Engineer: How does an antibody grip a mostly helical surface where acidic side chains lie among basic ones and hydrophobic patches? Burying a charge costs its contact with water, so something has to repay that cost.

The target is a YCII-related domain-containing protein from Corynebacterium: MKYFAVHYQYADESPEIVALRPVHREWLAALGAADQLVGSGPYTDGQGGALIIIRLPETATVSDAEELMDEDPFSREKALEGRSIREWNPVLNVFRSPDEDLN

The starting antibody Fv is: VH: EVQLVESGGGLIQPGGSLRLSCVVSGFGLFVARLSWIRQAPGKGLEWVSVIRPAGQINYADSVKGRFTISRDSSQNTLYLQMNSLRAEDTAVYYCARSGLRGHAWGQGTLVTVSS VL: DIQMTQSPSPLSASVGDRVTITCQASQDIRSILNWYQQKPGKAPKLLIHDASSLQAGVPSRFSGSGSGTDFTFTISSLQPEDIATYYCQQDSFYTTTFGGGTKVEIK

Modelled complex:
């Protein structure tokens, strides 16, 4: 699997982001069901934005990741102020907590 | 180079079934939004169905319950299973890739539903 | 259930004329609107995405503008090779809808 770090830029408290968040989360859940989502969440420092970690087949490129993320309701509805995507190597993977296996 | 090639069209009687295929190349099937769009002779474009990378599917009301979109990533192929065909389903059927990073259409395959 | 109303249809013009086609959405679609050209017997070709962004290789005489519900497509100086039917398309997250088309003919 090849991993990508996706950084979203949007204002904290953006009305468009707040309005779209339910359909955005629905889309993320579909990525999760397709084993394409590793983790997602907003930054909590008051500056807005979010981090999303995705995984794709080993042959994937940054261009493939860009195409996938273009389908996010946030991207489709032009709600983001910016987005950047970089290939990422999970040398140490600590996202799986003991509770993930129980949930 | 991005290519989409439809096949499987033909003449069928009302009530019949037909499966269309769209073989794709030049992009990752698993990241693309893929659609079927049709055009009746002398008429405008009509969206039929979409399948998204994560498997989310939507249908136009006119075909819901009769048509099924699917894909096979191992064969790089998008399908449209059409059941309970009606005369108004007569059209050229296009498969298309949509997105900011790549729009492409096939050349279409003709489906004629007639007695 | 977003309806797209496209006008005029049909349209006749002379070579060199400025051609304007309008498209109106039944609800706010922001700028998520595309313009396609279709020549007889051919698949549609995307000219403009997101209301105003010109696809690579598309001549600069084609342009688009608008947001919300009202959109305009313009050919600044009609050429003989521009004989085609033009479609607007809204492309929201759940569904997509095409306008009825505008057939552009040379007088």
């Amino acid at each position: 699997m090849k991993y990508f770090a996706v950084h979203y830029q949007y204002a904290d408290e953006s009305p468009e982001i707040v309005a779209l968040r339910p359909v955005h989360r629905e889309w993320l859940a579909a990525l999760g069901a397709a084993d394409q989502l590793v983790g997602s969440g907003p930054y909590t420092d008051g500056q807005g934005g979010a981090l999303i970690i995705i995984r794709l087949p080993e042959t994937a490129t940054v261009s493939d990741a860009e195409e996938l993320m273009d389908e996010d309701p946030f991207s489709r509805e032009k709600a983001l102020e910016g987005r950047s995507i970089r290939e990422w190597n999970p040398v140490l993977n600590v996202f799986r907590s003991p509770d993930e296996d129980l949930n | 180079e991005v290519q989409l090639v439809e096949s499987g069209g033909g003449l069928i009687q009302p009530g019949g079934s037909l499966r269309l295929s769209c073989v794709v190349s030049g992009f990752g099937l698993f990241v693309a939004r893929l659609s079927w769009i049709r055009q009746a002779p002398g008429k405008g474009l009509e969206w039929v169905s979409v399948i998204r990378p994560a498997g989310q599917i939507n249908y136009a009301d006119s075909v819901k319950g009769r048509f099924t979109i699917s894909r096979d990533s191992s064969q790089n192929t998008l399908y449209l299973q059409m059941n309970s065909l009606r005369a108004e389903d007569t059209a050229v059927y296009y498969c298309a890739r949509s997105g900011l990073r790549g729009h492409a259409w096939g050349q279409g395959t003709l489906v004629t539903v007639s007695s | 259930d977003i309806q797209m109303t496209q006008s005029p249809s049909p349209l006749s013009a002379s070579v060199g004329d400025r051609v304007t086609i309008t498209c109106q959405a039944s609800q706010d679609i922001r700028s998520i609107l595309n313009w396609y050209q279709q020549k007889p017997g051919k698949a549609p070709k995307l000219l403009i995405h997101d209301a105003s962004s010109l696809q690579a290789g598309v001549p600069s005489r084609f342009s688009g503008s608008g947001s919300g519900t009202d959109f305009t497509f313009t050919i600044s100086s009609l050429q003989p090779e521009d004989i085609a039917t033009y479609y607007c398309q809204q492309d929201s997250f759940y569904t997509t809808t095409f306008g009825g088309g505008t057939k552009v003919e040379i007088k």

Analyst: All structures and binding outcomes here are computed, so experiments might show something different. HC and LC mark the binder's heavy and light chains, each numbered sequentially, and residues without a prefix are the target's.

Engineer: HC Gly102, in CDR-H3, has no lasting contact. Does binding get worse or better with the HC Gly102Phe variant?

Analyst: Better, most likely. The ring lies against Glu67, probably adding contact surface that glycine cannot offer. This becomes the template, the design we build on.

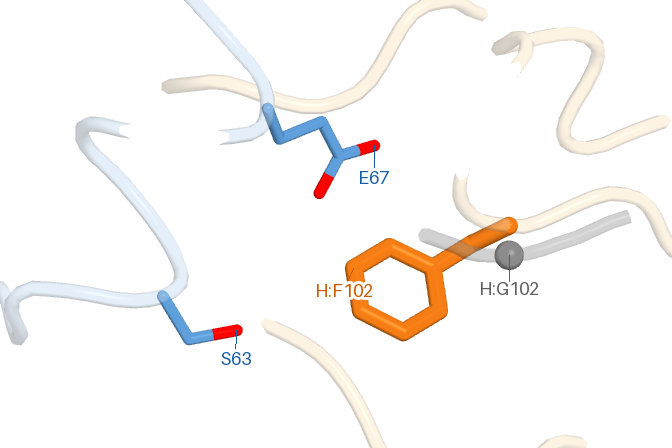
HC Gly102Phe near Ser63 and Glu67, with the old residue gray, the new one orange and target residues blue. Here and below, any dashes link polar atoms that lie close in one sampled model; the description keeps to bonds found in a majority of the models.

Engineer: HC Val31 touches Leu56 and Asp64, and HC Arg97 forms a salt bridge with Glu67. What happens if we go with HC Val31Ile and HC Arg97Pro?

Analyst: Predicted binding gets weaker. The isoleucine meets Leu68 instead, and proline makes no stable contact. Losing the bridge may hurt, though the two effects cannot be separated.

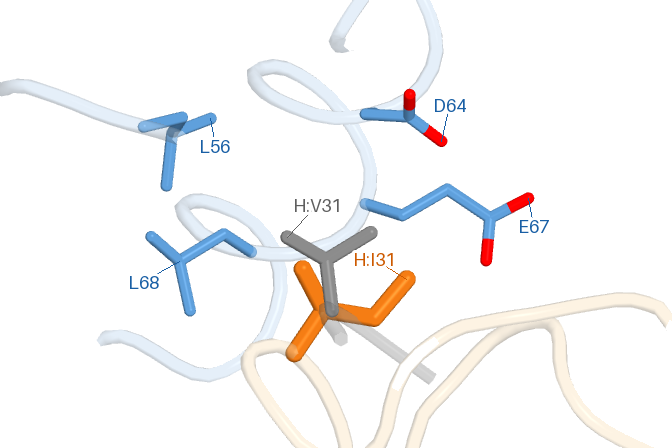
HC Val31Ile with Leu56, Asp64, Glu67 and Leu68.

Engineer: HC Ala32 grazes Glu67, HC Arg97 pairs with it, and LC Tyr94 hydrogen-bonds to Glu26. Gain, loss or no change from HC Ala32Gly, HC Arg97Lys and LC Tyr94Met?

Analyst: A predicted loss, with no reliable placement on the target. Keeping the positive charge is not enough in this combination, but any of the three could be responsible.

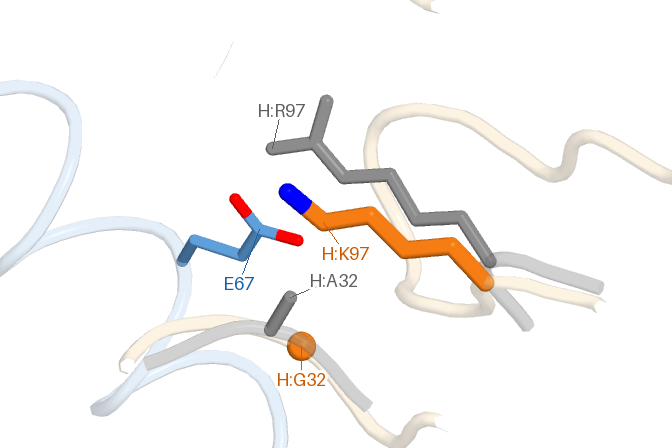
HC Arg97Lys and HC Ala32Gly beside Glu67.

Engineer: HC Arg101 bridges to Glu66 and Asp70, close to the like-charged Arg83. Is binding worse or better with HC Arg101Tyr?

Analyst: Far worse, most likely, and the binding geometry becomes uncertain. The cause could be the missing charge or a bulky ring that fits poorly.

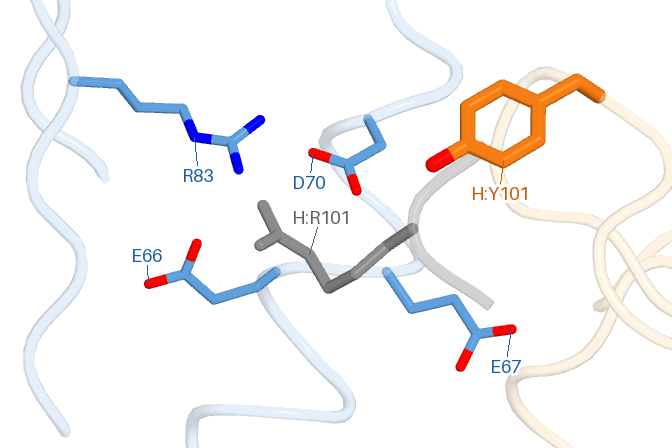
HC Arg101Tyr overlaid on the template's pose, with Glu66, Asp70 and Arg83.

Engineer: HC Leu100 rests on Arg76, LC Ser53 brushes Lys78, and LC Phe93 meets Trp27. What happens with HC Leu100Tyr, LC Ser53Gln and LC Phe93His?

Analyst: Nothing really; predicted binding is roughly unchanged. Tyrosine reaches Asp70, histidine skims Eu77's side of the site, and glutamine finds no steady partner. Gains and losses may cancel, and the template stays.

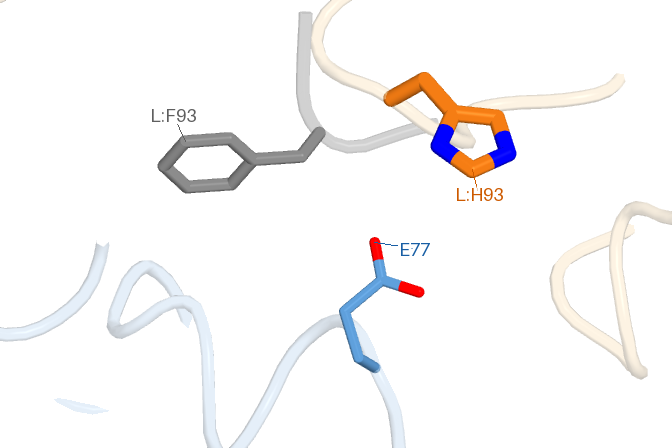
LC Phe93His near Glu77, with the template overlaid on the variant's pose.

Engineer: LC Ile32 sits against Glu77, and LC Ser53 just reaches Lys78. Gain, loss or no change from LC Ile32Val with LC Ser53Phe?

Analyst: No real change is expected. Valine only grazes Arg76 and Glu77, and the ring settles on nothing, suggesting that neither position contributes much.

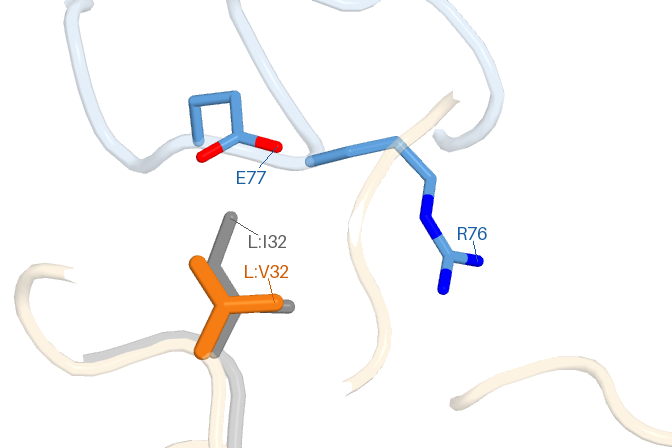
LC Ile32Val near Arg76 and Glu77, with the template overlaid on the variant's pose.

Engineer: HC Gly28, in CDR-H1, lacks a steady partner. Can you tell me whether binding gets worse or better with HC Gly28Leu?

Analyst: Much better, most likely. Leucine packs against Asp64, while HC Val31 gains Glu67 and HC Phe102 gains Glu66. It plausibly fills empty space and steadies the loop, outweighing a lost bridge between HC Arg52 and Glu71. This is the new template.

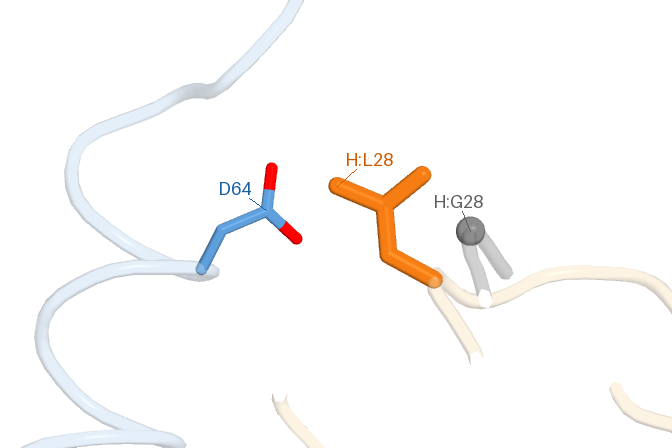
HC Gly28Leu beside Asp64.

Engineer: LC Ile32 still leans on Glu77. What happens to binding with LC Ile32Lys?

Analyst: It is modelled as about the same, so isoleucine stays. Lysine hydrogen-bonds to the backbone of Arg76 but approaches its positive charge, and LC Asp91 loses a hydrogen bond to that residue. It looks like an even trade.

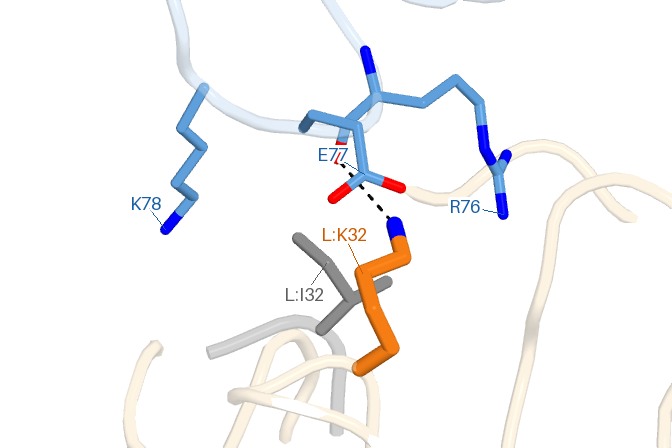
LC Ile32Lys with Arg76, Glu77 and Lys78.

Engineer: HC Arg33 lies against Glu71 in a salt bridge, and LC Ser92 makes a backbone hydrogen bond to Arg76. Gain, loss or no change from HC Arg33Met with LC Ser92Glu?

Analyst: A large predicted loss, without a dependable bound structure. Leaving Glu71 unpaired is a plausible cause, though the added glutamate may contribute.

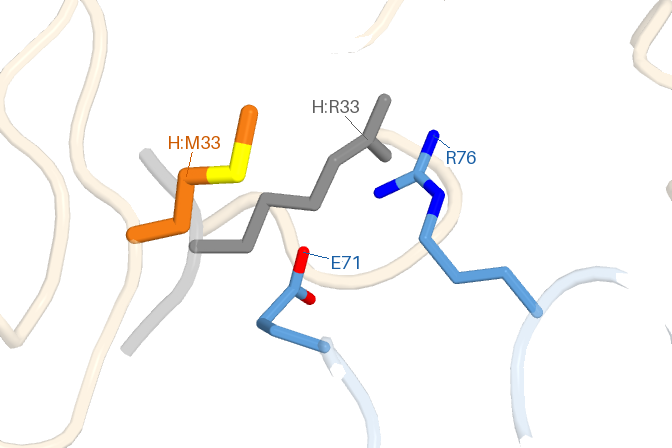
HC Arg33Met with Glu71 and Arg76.

Engineer: HC Arg52 now has no lasting contact, while LC Asp50 forms a salt bridge with Lys78. Worse or better with HC Arg52Asn and LC Asp50Ile?

Analyst: Better, most likely, and both enter the template. Asparagine lightly touches Trp27, and isoleucine lies along Lys78 without the charge pairing. These contacts do not readily explain the gain.

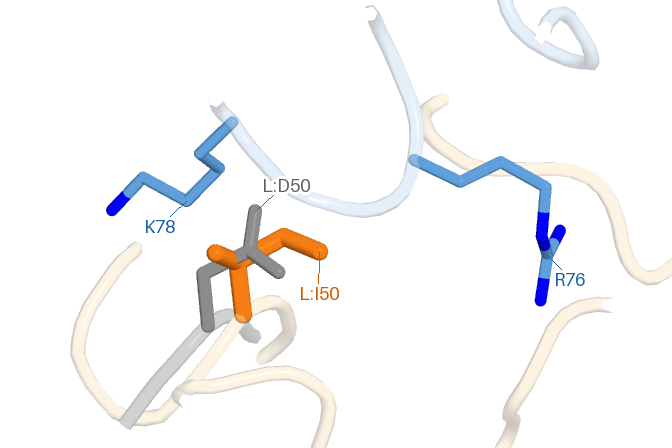
LC Asp50Ile with Arg76 and Lys78.

Engineer: HC Arg33 pairs with Glu71 and also presses against the positive Arg76. What happens if we go with HC Arg33Gly alone?

Analyst: Computed binding gets far weaker, and no convincing complex emerges. As with methionine, the Glu71 pairing is impossible, and it seems worth more than any relief from repulsion.

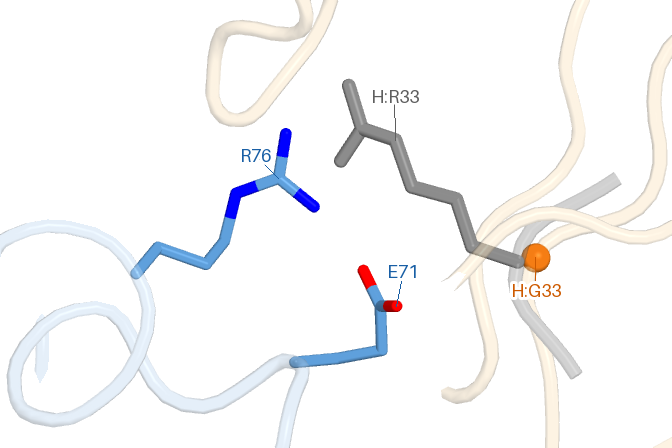
HC Arg33Gly with Glu71 and Arg76.

Engineer: HC Arg97 holds its bridge to Glu67. Gain, loss or no change from HC Arg97Tyr?

Analyst: A large loss is predicted. Tyrosine hydrogen-bonds to Glu67, but HC Phe102 comes off that residue and HC Leu28 leaves Ala60. A neutral ring apparently cannot stand in for arginine's charge and shape.

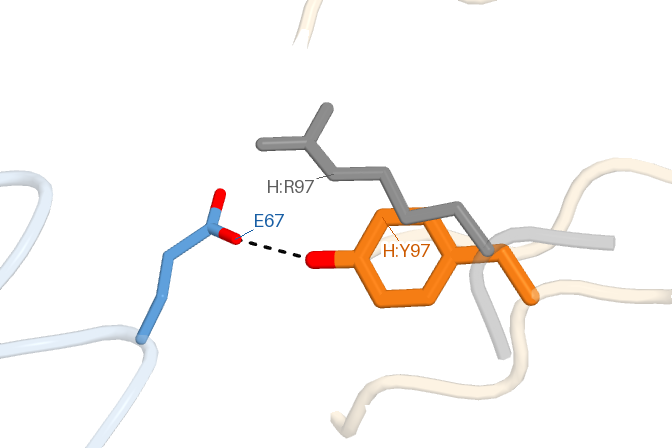
HC Arg97Tyr beside Glu67.

Engineer: HC Phe30 touches Pro57, LC Ile50 touches Lys78, and LC Phe93 covers Val23, Trp27 and Pro73. Is binding worse or better with HC Phe30Ile, LC Ile50Asp and LC Phe93Leu?

Analyst: Better, most likely. HC Ile30 keeps Pro57, LC Asp50 restores the Lys78 bridge, and LC Leu93 nestles against Pro73, Arg76 and Glu77. Charge pairing and fit may both help, but no replacement can take sole credit. All three carry forward.

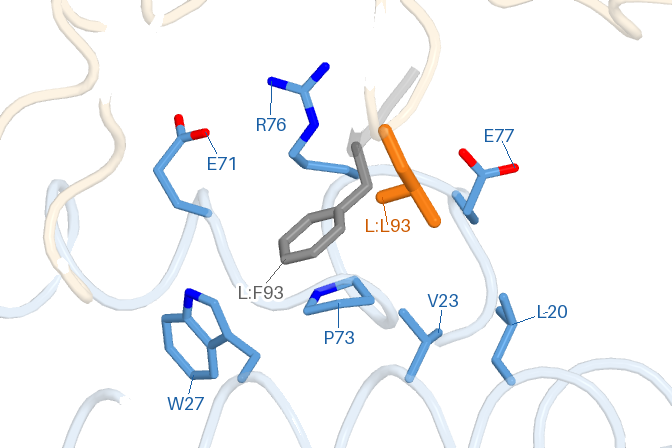
LC Phe93Leu with Val23, Trp27, Pro73, Arg76 and Glu77.

Engineer: HC Val31 sits among Leu56, Asp64, Glu67 and Leu68. HC Ala32 brushes Glu67, and HC Ala54 meets Trp27, Ala30 and Leu31. What happens with HC Val31Tyr, HC Ala32Glu and HC Ala54Leu?

Analyst: Binding is expected to weaken greatly. Tyrosine keeps only Asp64, glutamate brings negative charge near Glu67, and leucine trades Ala30 for Leu68. HC Leu28 and HC Ile30 lose their packing, so crowding and repulsion may be displacing CDR-H1.

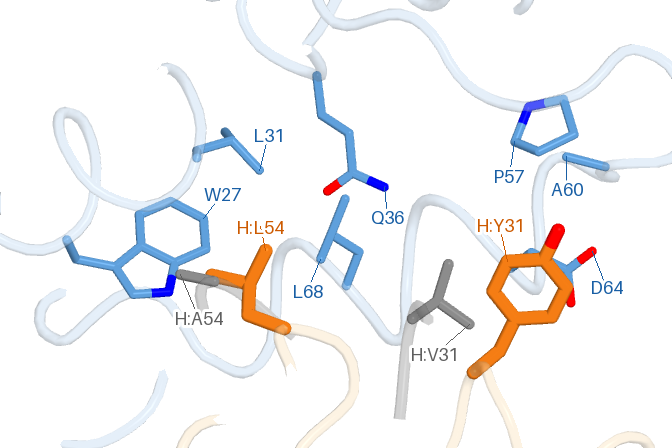
HC Ala54Leu and HC Val31Tyr with Trp27, Leu31, Asp64 and Leu68.

Engineer: HC Arg101 still bridges to Glu66 and Asp70. Gain, loss or no change from HC Arg101His?

Analyst: Essentially no predicted change, so the template stands. Histidine only grazes Asp70, which makes those bridges look dispensable, perhaps because repulsion from Arg83 offsets them. Tyrosine's earlier trouble may therefore be one of size, although the template has since changed.

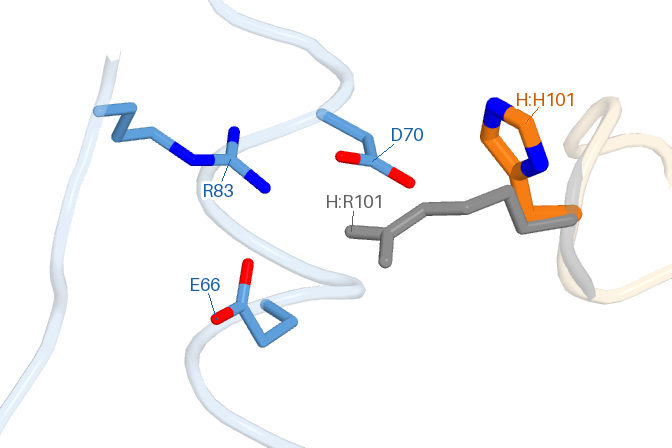
HC Arg101His with Glu66, Asp70 and Arg83.

Engineer: With those same bridges in place, and HC Ala54 against Trp27, Ala30 and Leu31, is binding worse or better with HC Ala54Tyr and HC Arg101Tyr?

Analyst: Far worse, most likely. HC Tyr101 hydrogen-bonds to Lys78 instead, HC Tyr54 loses Trp27, and HC Gln56 comes away from Trp27 and Ala30. Either ring may be too bulky.

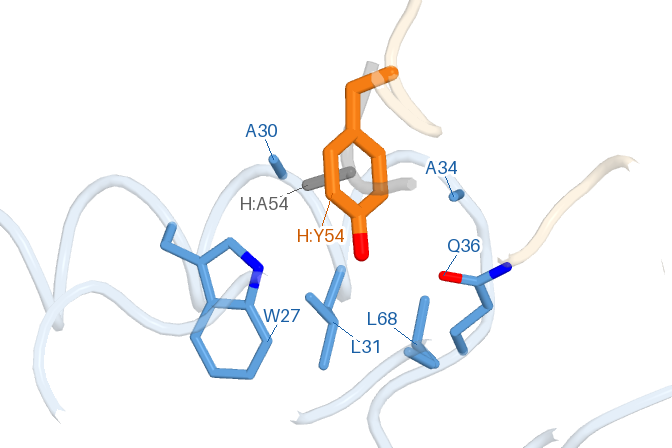
HC Ala54Tyr with Trp27, Ala30 and Leu31.

Engineer: Which design comes out best overall?

Analyst: The one carrying HC Gly28Leu, HC Phe30Ile, HC Arg52Asn, HC Gly102Phe and LC Phe93Leu. It has a confidently modelled interface and is predicted to bind far better than the start: VH: EVQLVESGGGLIQPGGSLRLSCVVSGFLLIVARLSWIRQAPGKGLEWVSVINPAGQINYADSVKGRFTISRDSSQNTLYLQMNSLRAEDTAVYYCARSGLRFHAWGQGTLVTVSS VL: DIQMTQSPSPLSASVGDRVTITCQASQDIRSILNWYQQKPGKAPKLLIHDASSLQAGVPSRFSGSGSGTDFTFTISSLQPEDIATYYCQQDSLYTTTFGGGTKVEIK

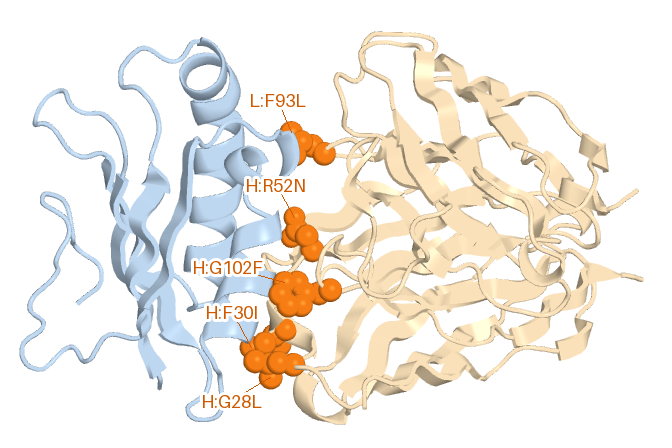
The whole final complex, with the target pale blue, the binder pale orange and side chains that differ from the start as orange spheres.

Engineer: So what does this target want from a binder?

Analyst: The predictions favor arginines facing the central glutamates, HC Arg33 at Glu71 and HC Arg97 at Glu67. Around them they favor hydrophobic side chains in place of glycine, especially HC Leu28 at Asp64 and also HC Phe102 at Glu66 and Glu67, since even acidic residues offer carbon surface to pack against.

With less certainty, because these positions change only in combinations, they favor compact HC Val31 and HC Ala54 on the hydrophobic patch, with LC Leu93 at Pro73. LC positions 32 and 53 appear tolerant, and HC position 101 accepts arginine or histidine. The predictions argue against removing either central arginine or placing tyrosine at HC position 101, and more tentatively against bulk at HC positions 31 and 54 or an acid beside Glu67.